Designing a minibinder for a Dyadobacter lipocalin-like protein

The starting design is an 82-residue helical minibinder that rests its first two helices against the strands and loops of its target, a lipocalin-like domain-containing protein from Dyadobacter.

Target: MLFKKTVIYILICLATGLTFACDRAAGTPQEAAEMLTASSRWKIEEIAVNDAVTFKDGKMTQQFGGVDFQRYMETVEIKKDGVFSGVFNGESTPFLLKWQITDKNITIGAAEGGSKGEWTVRPDDVRQDSFVMKTRSTAYDYPRMTTIALKFKAER

Starting design: DFFDEDDEGLSEEEIQQFYQDYFMVENEVLYKIKKGEITPEVVKILRKFIENIRKPYEGKKMSPKKKRMVDKLEKRLLKALQ

Predicted starting complex, target first:
């Protein structure tokens, strides 16, 4: 008559184990690239400017310096052939960049004859169902640096 | 001569910074024009951003190409205000 208690303990252990196994950041740039290219599409969830959220779940929450960053990549695809394809909100034609793996991270943009800026993705910011890409500019508050972070979720 | 005129005295990091700043500001300017959201107040803000593209390079030889890129962006912004 102890059979039912044993089965309950086994189910609890399995559920706990599955939860822990599903929530890990990438450990290397190579692993990050594998995770990024495994999903067919990524959708923008959040935009942060100097760590202050200015956009979440399709809505602007606040402005930065009188600018609201209204043109953003709504969806992105990171392809195994080294192409980054973004579609801006309200547009249908992809904006194409190149991405590459470096010793420490992934870079997107500028590397192949482009003058389109550069974004960085750190392995720590890449998970199975989300990632963050970041850029920096002094143009918004010279000489102070402004960091812009785009958080994407896997679209399923 | 191409490298001297285009990027004299600039590091690879400074060149990348120029294009990063230009791309980010161009994106804002062109979007506001497309949406018809050009007011004197918006133009004042965006002109400040355009000038901030130039500021890291004061006292340096910015290439004629880079100067033309920034000047053309500013002219397009001012024309949209009219």
């Amino acid at each position: 008559m102890l059979f039912k208690k044993t089965v309950i303990y086994i189910l609890i252990c399995l559920a706990t184990g599955l939860t822990f196994a599903c929530d890990r950041a990438a450990g290397t740039p190579q692993e990050a690239a594998e995770m990024l290219t495994a999903s067919s599409r990524w959708k923008i969830e959040e935009i942060a400017v100097n760590d202050a959220v200015t956009f979440k779940d399709g809505k602007m929450t606040q402005q930065f310096g009188g600018v609201d960053f209204q043109r953003y990549m709504e969806t992105v695809e990171i392809k195994k052939d080294g192409v980054f394809s973004g579609v801006f909100n309200g547009e249908s034609t992809p904006f194409l960049l190149k991405w590459q793996i470096t010793d420490k991270n992934i870079t997107i943009g500028a590397a192949e004859g482009g003058s389109k800026g550069e974004w960085t993705v750190r392995p720590d910011d890449v998970r199975q169902d989300s990632f963050v890409m970041k850029t920096r500019s002094t143009a918004y508050d010279y000489p102070r640096m402004t960091t812009i972070a785009l958080k994407f979720k896997a679209e399923r | 001569d191409f490298f001297d005129e285009d990027d004299e005295g600039l590091s690879e990091e400074e060149i990348q910074q120029f294009y990063q700043d230009y791309f980010m500001v161009e994106n804002e300017v062109l979007y506001k024009i497309k949406k018809g959201e050009i007011t004197p107040e918006v133009v004042k803000i965006l002109r400040k951003f355009i000038e901030n593209i130039r500021k890291p390079y004061e006292g340096k030889k910015m290439s004629p190409k880079k100067k033309r890129m920034v000047d053309k962006l500013e002219k397009r912004l001012l024309k949209a205000l009219q």

Helix 1 supplies most of the interface, reaching target strand residues F95, T135 and S137 and the loop from D68 to R71. Helix 2 lies against target G66, V67 and the loop from A139 to Y142. All structures here are computed, and each mutation's effect is inferred from a model's assessment of the interface, not measured. Mutations always refer to the binder.

1. Problem: K48, on helix 2, has no stable contact with the target. What does K48W do? Solution: The variant comes out far behind in the prediction. The model cannot place it reliably, so there are no contacts to explain why.

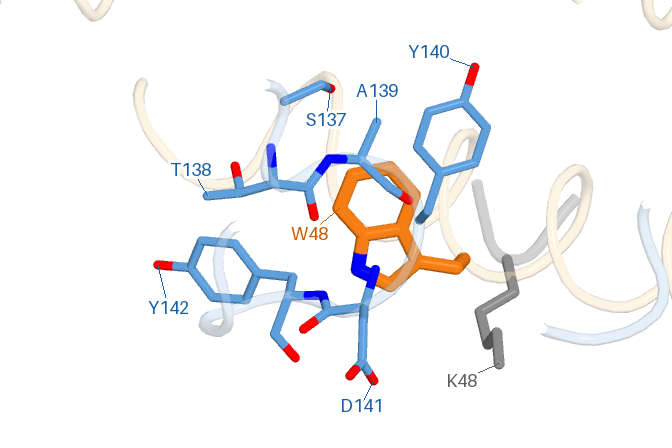
K48W laid onto the earlier pose near target S137 to Y142, with the old side chain gray, the new one orange and target residues blue. The close-ups each come from a single predicted structure, whose polar contacts are dashed; some don't hold up in repeat predictions, and the text doesn't count them.

2. Problem: On helix 2, F49 rests on target V67 and Y140, while N52 touches target Y142 and hydrogen-bonds to the A139 backbone. How do F49M and N52I fare alongside K48F? Solution: They fall far behind in the prediction. The binder shifts, F48 and M49 find no lasting partner, and I52 still touches both residues but lacks the hydrogen bond. Losing the amide may matter, though no mutation is isolated.

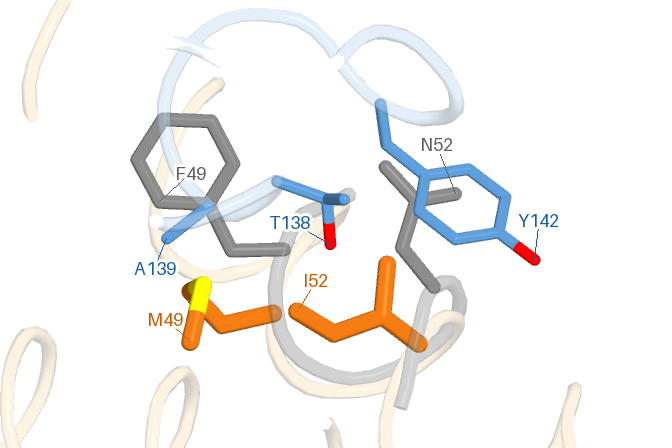
N52I and F49M, overlaid near target T138, A139 and Y142.

3. Problem: On helix 1, Q20 hydrogen-bonds to target T135 and the E118 backbone, and F23 lies against target F95 and K116. Loop residue P56 meets target Y142. What follows from Q20M, F23G and P56E? Solution: The prediction puts this variant far behind. In an altered pose, M20 still reaches its neighbors, but G23 and E56 lose contact. Removing both rings plausibly costs nonpolar packing, and glycine may loosen the helix.

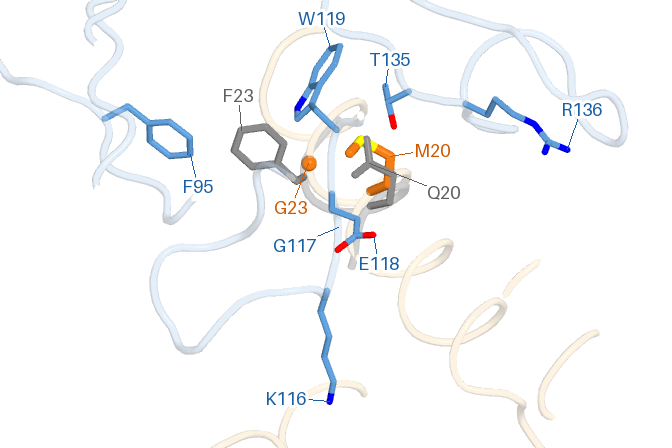
Q20M and F23G near target F95, K116, E118 and T135.

4. Problem: D21, on helix 1, hydrogen-bonds to target S137 and touches A139. What happens with D21Y? Solution: It comes out behind in the prediction. Y21 leans on target S137 and T138 without that bond, suggesting that a small hydrogen-bond acceptor suits this spot better than a large ring.

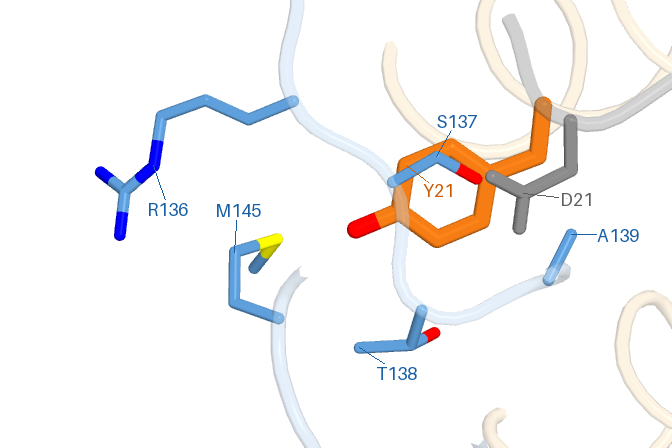
D21Y beside target S137, T138 and A139.

5. Problem: N27, on helix 1, bonds to both the backbone and side chain of target R71. Loop residue E37 grazes target Q70, and F49 sits on target V67 and Y140. Where do N27Q, E37D and F49W land? Solution: They finish about level with the working design. Q27 keeps only the side-chain bond, while W49 also reaches target F69. A loss and a gain may cancel, or both may be minor.

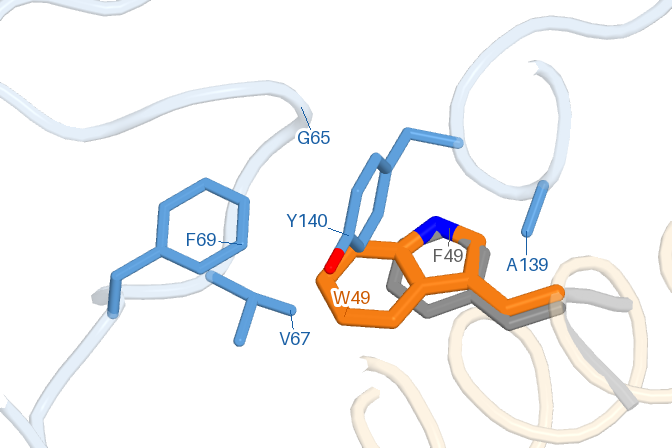
F49W near target V67, F69 and Y140.

6. Problem: On helix 1, Y19 touches target S115 and K34 brushes target E91. On helix 2, K55 lies along target Y142. What comes of Y19G, K34N and K55D? Solution: The variant ends far behind in the prediction. The binder moves, G19 only skims the target, N34 and D55 make no stable contact, and F23 leaves its partners. Shorter side chains and a helical glycine could both contribute.

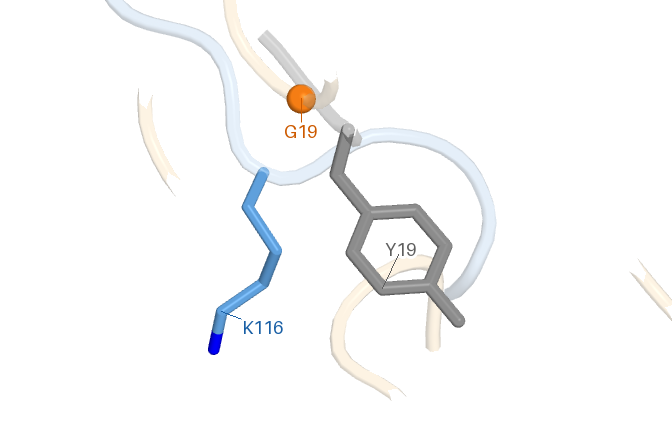
Y19G, overlaid beside target K116.

7. Problem: I45, on helix 2, rests against target G66. How does I45M compare? Solution: The prediction hardly changes. M45 only grazes G66, which suggests that this contact contributes little.

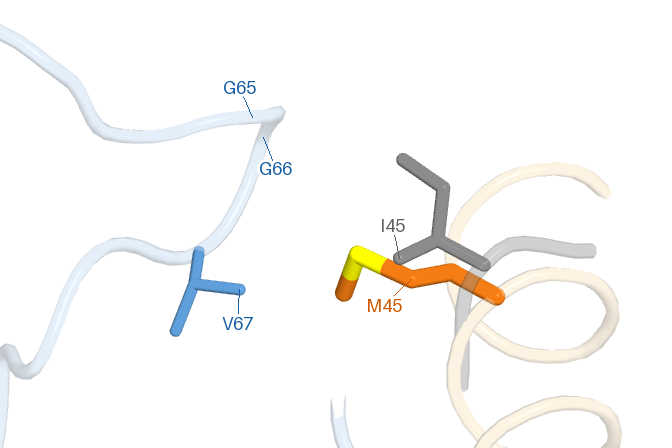
I45M near target G65, G66 and V67.

8. Problem: Along helix 1, Y19 meets target S115, E28 sits near the similarly negative target D68, and Y31 covers target Q70 and R71. What do Y19K, E28Y and Y31F do? Solution: Together they fall behind in the prediction. K19 and Y28 make only glancing contact, F31 keeps just R71, and binder N27 loses part of its hold on R71. Those losses may outweigh any relief of charge repulsion.

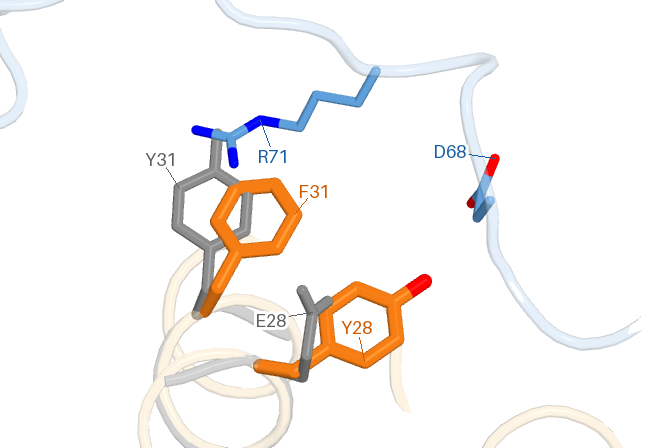
E28Y and Y31F, overlaid near target D68 and R71.

9. Problem: F23 contacts target F95 and K116, E37 brushes target Q70, and P56 touches target Y142. What about F23Y, E37F and P56V? Solution: This combination comes out far behind in the prediction. The binder repositions, with Y23 on target A110, F37 on target R71 and V56 out of contact. The added hydroxyl may suit the nonpolar site poorly, but the other mutations could be responsible.

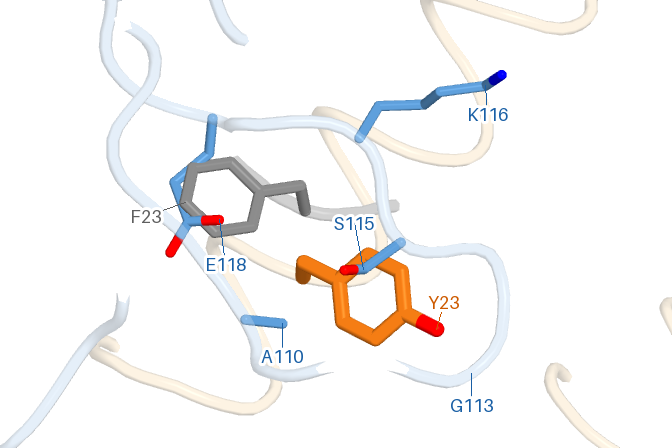
F23Y, overlaid near target A110, K116 and E118.

10. Problem: Q20 touches target G117 and bonds to T135 and the E118 backbone. What is the effect of Q20I? Solution: The variant and the working design are roughly tied in the prediction. I20 simply rests on target E118, so the glutamine's hydrogen bonds appear dispensable.

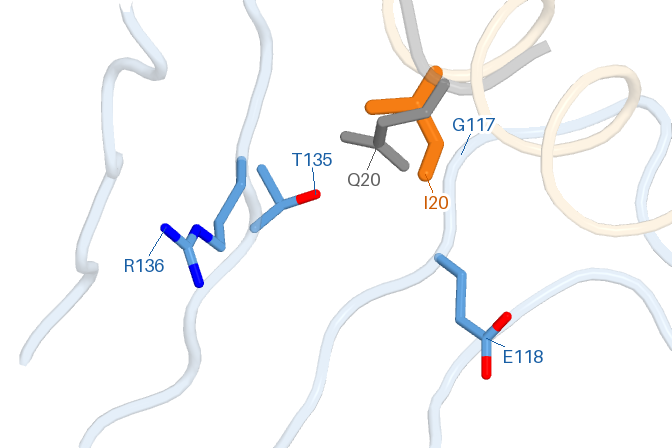
Q20I near target G117, E118 and T135.

11. Problem: D21 bonds to target S137, Y31 lies over target Q70 and R71, and N52 bonds to the target A139 backbone. How do D21V, Y31V and N52Y fare? Solution: They land far behind in the prediction. No dependable pose emerges, so the cause is unclear, although all three replace side chains that engage the target.

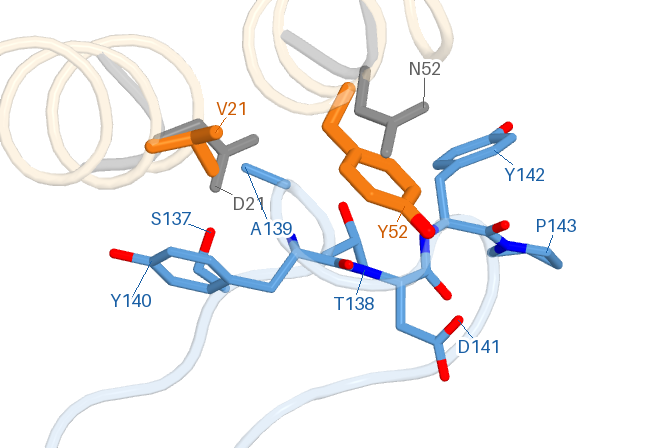
N52Y and D21V laid onto the earlier pose near target S137 to P143.

12. Problem: Q17, on helix 1, has no lasting target partner. What does Q17P do? Solution: It drops far behind in the prediction. P17 has no partner either, but the pose changes and binder F23 and N27 lose contacts. Proline lacks the backbone hydrogen that helices use for bonding, so it probably distorts helix 1.

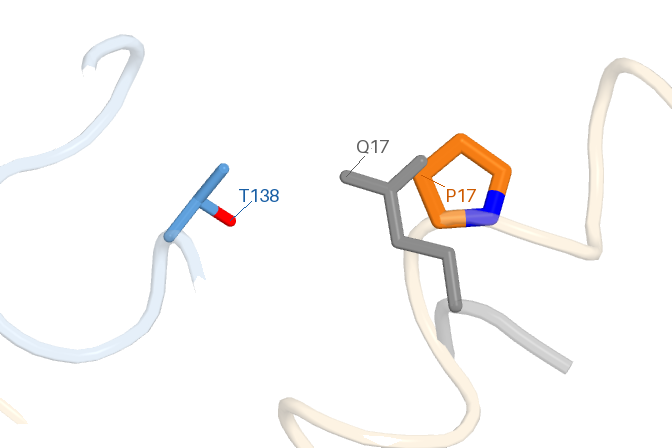
Q17P beside target T138.

13. Problem: M24, on helix 1, sits against target T135 and Y140. How does M24L compare? Solution: It comes out ahead in the prediction and joins the working design. L24 keeps both contacts and adds target I148. Its branched, nonpolar side chain likely fits this patch more snugly.

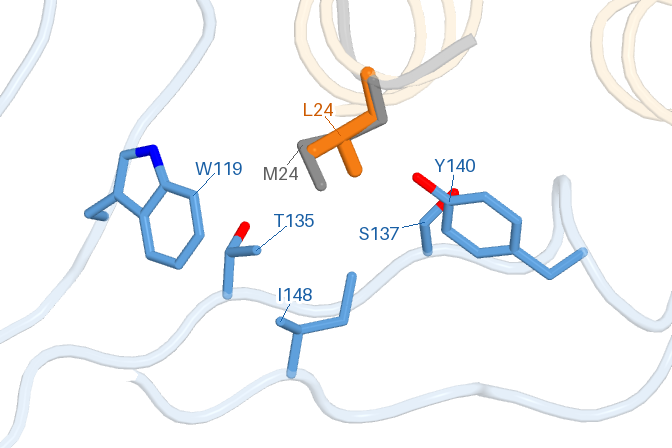
M24L among target W119, T135, Y140 and I148.

14. Problem: L24 now contacts target T135, Y140 and I148. What happens with L24E? Solution: The prediction places it far behind. E24 touches target S137, Y140 and I148 and hydrogen-bonds to Y140, while the binder shifts. That bond probably cannot repay the cost of putting a charge in a largely nonpolar site.

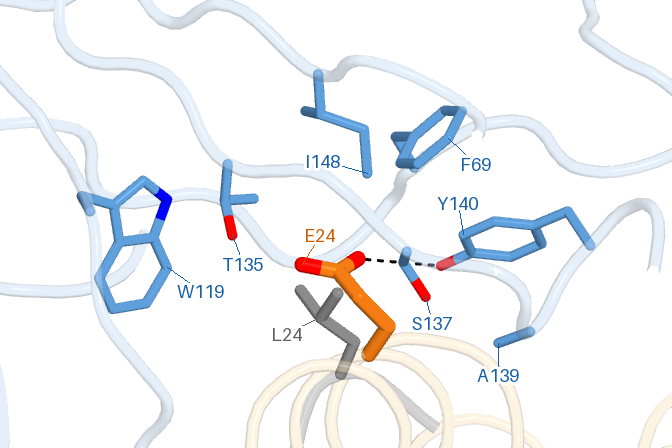
L24E among target T135, S137, Y140 and I148.

15. Problem: E28 still lies near the negative charge of target D68. What does E28D do? Solution: The variant comes out far behind in the prediction. D28 bonds to target Y140 and the F69 backbone, yet remains close to D68. Binder K34 loses a salt bridge to target E91, and F49 leaves target V67. The shorter acid may gain its bonds at the expense of the fit elsewhere.

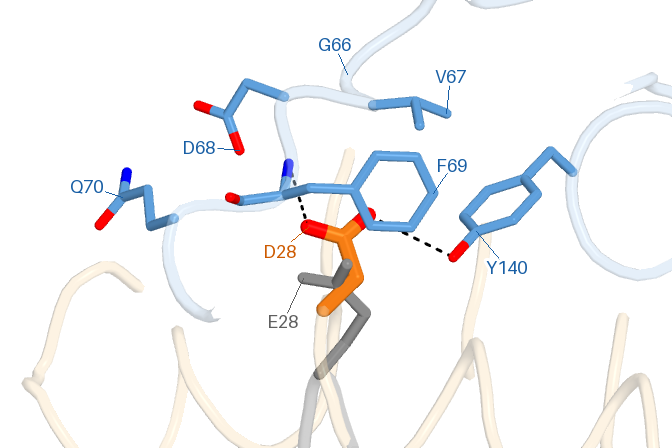
E28D near target D68, F69 and Y140.

16. Problem: E28 neighbors target D68, E37 grazes target Q70, and F49 rests on target V67 and Y140. Where do E28D, E37K and F49N land together? Solution: They come out ahead in the prediction, and all three enter the working design. D28 bonds to target Y140 and is clear of D68, while K37 and N49 touch the target only lightly. Binder Q17 and Y19 find new contacts as Q20 loses its earlier bonds. Since E28D alone falls far behind, its effect depends on one or both companions. Perhaps the smaller N49 lets the binder settle differently.

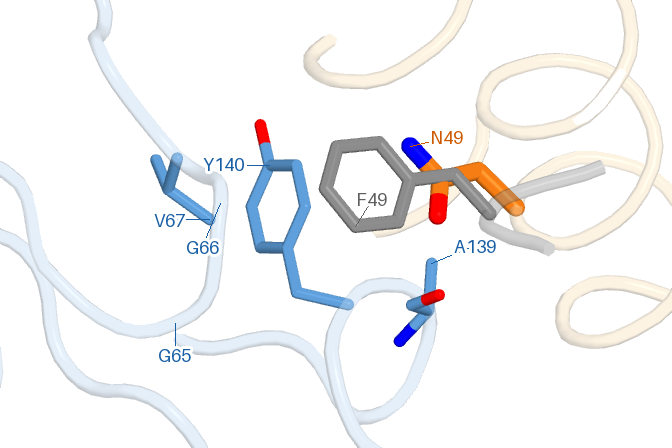
F49N near target V67, A139 and Y140.

17. Problem: Y22 on helix 1 and K67 and R68 on helix 3 make no stable target contact. What follows from Y22F, K67V and R68K? Solution: The variant falls behind in the prediction. The new residues also lack partners, although binder Q16, Q17 and Y19 lose contacts while Q20 and K37 gain some. The contacts offer no direct explanation.

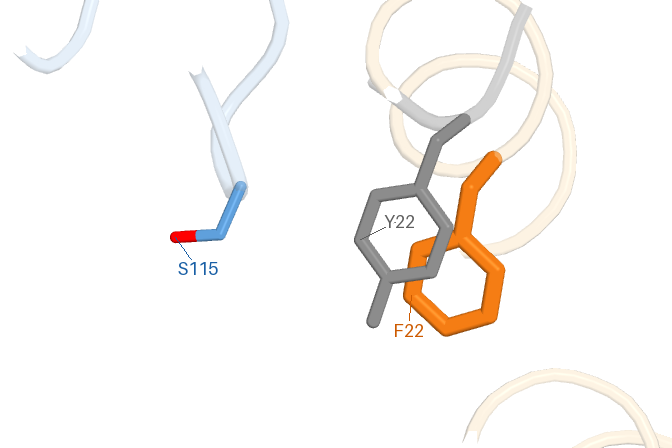
Y22F with target S115.

18. Problem: F2, in the binder's opening loop, has no regular target partner. How does F2L fare? Solution: The prediction stays about the same. L2 likewise makes no lasting contact, and the mutation is not kept.

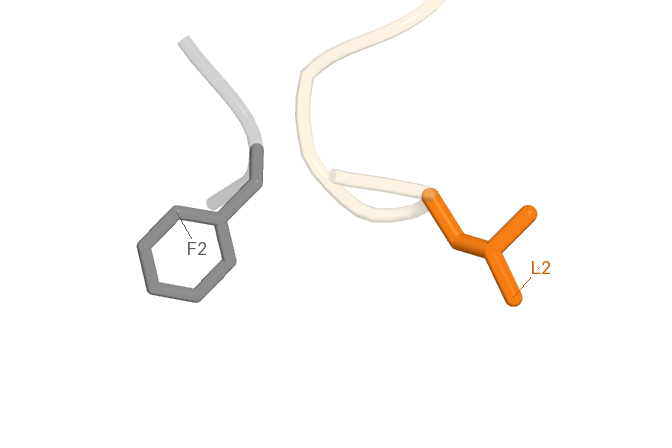
F2L in overlay, with no target residue near enough to draw.

The best design overall is variant 16, which carries M24L, E28D, E37K and F49N. It comes out ahead of the starting design in the prediction, with a confidently modelled interface.

Final design: DFFDEDDEGLSEEEIQQFYQDYFLVENDVLYKIKKGKITPEVVKILRKNIENIRKPYEGKKMSPKKKRMVDKLEKRLLKALQ

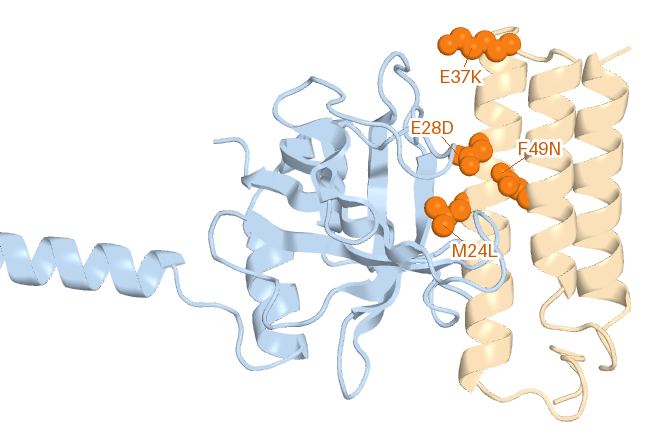
The final complex, with the target pale blue, the binder pale orange and side chains that differ from the start as orange spheres.

For this target, the predictions favor an unbroken helix 1 with a nonpolar center. The clearest preference is for leucine at binder position 24, against target T135, Y140 and I148. Beside it, binder F23 ends up against target F95, L97, E118 and W119, though it is never changed alone.

Around that center, the predictions favor compact polar side chains. Binder D21 bonds to target S137, binder N52 to the target A139 backbone, and binder N27 to target R71, where glutamine also seems tolerated. Binder D28 bonds to target Y140, but is favored only alongside K37 and N49. At the edges, binder Y19 and Y31 lie on target loops, binder K32 and K34 pair with target D68 and E91, and binder K55 and P56 rest on target Y142. Positions 20, 45 and 49 allow some variation.

The predictions disfavor an acid at 24, tyrosine at 21, tryptophan at 48, and proline or, less certainly, glycine in helix 1. They also give no reliable reward for an extra hydrogen bond, which has to be judged with the rest of the interface.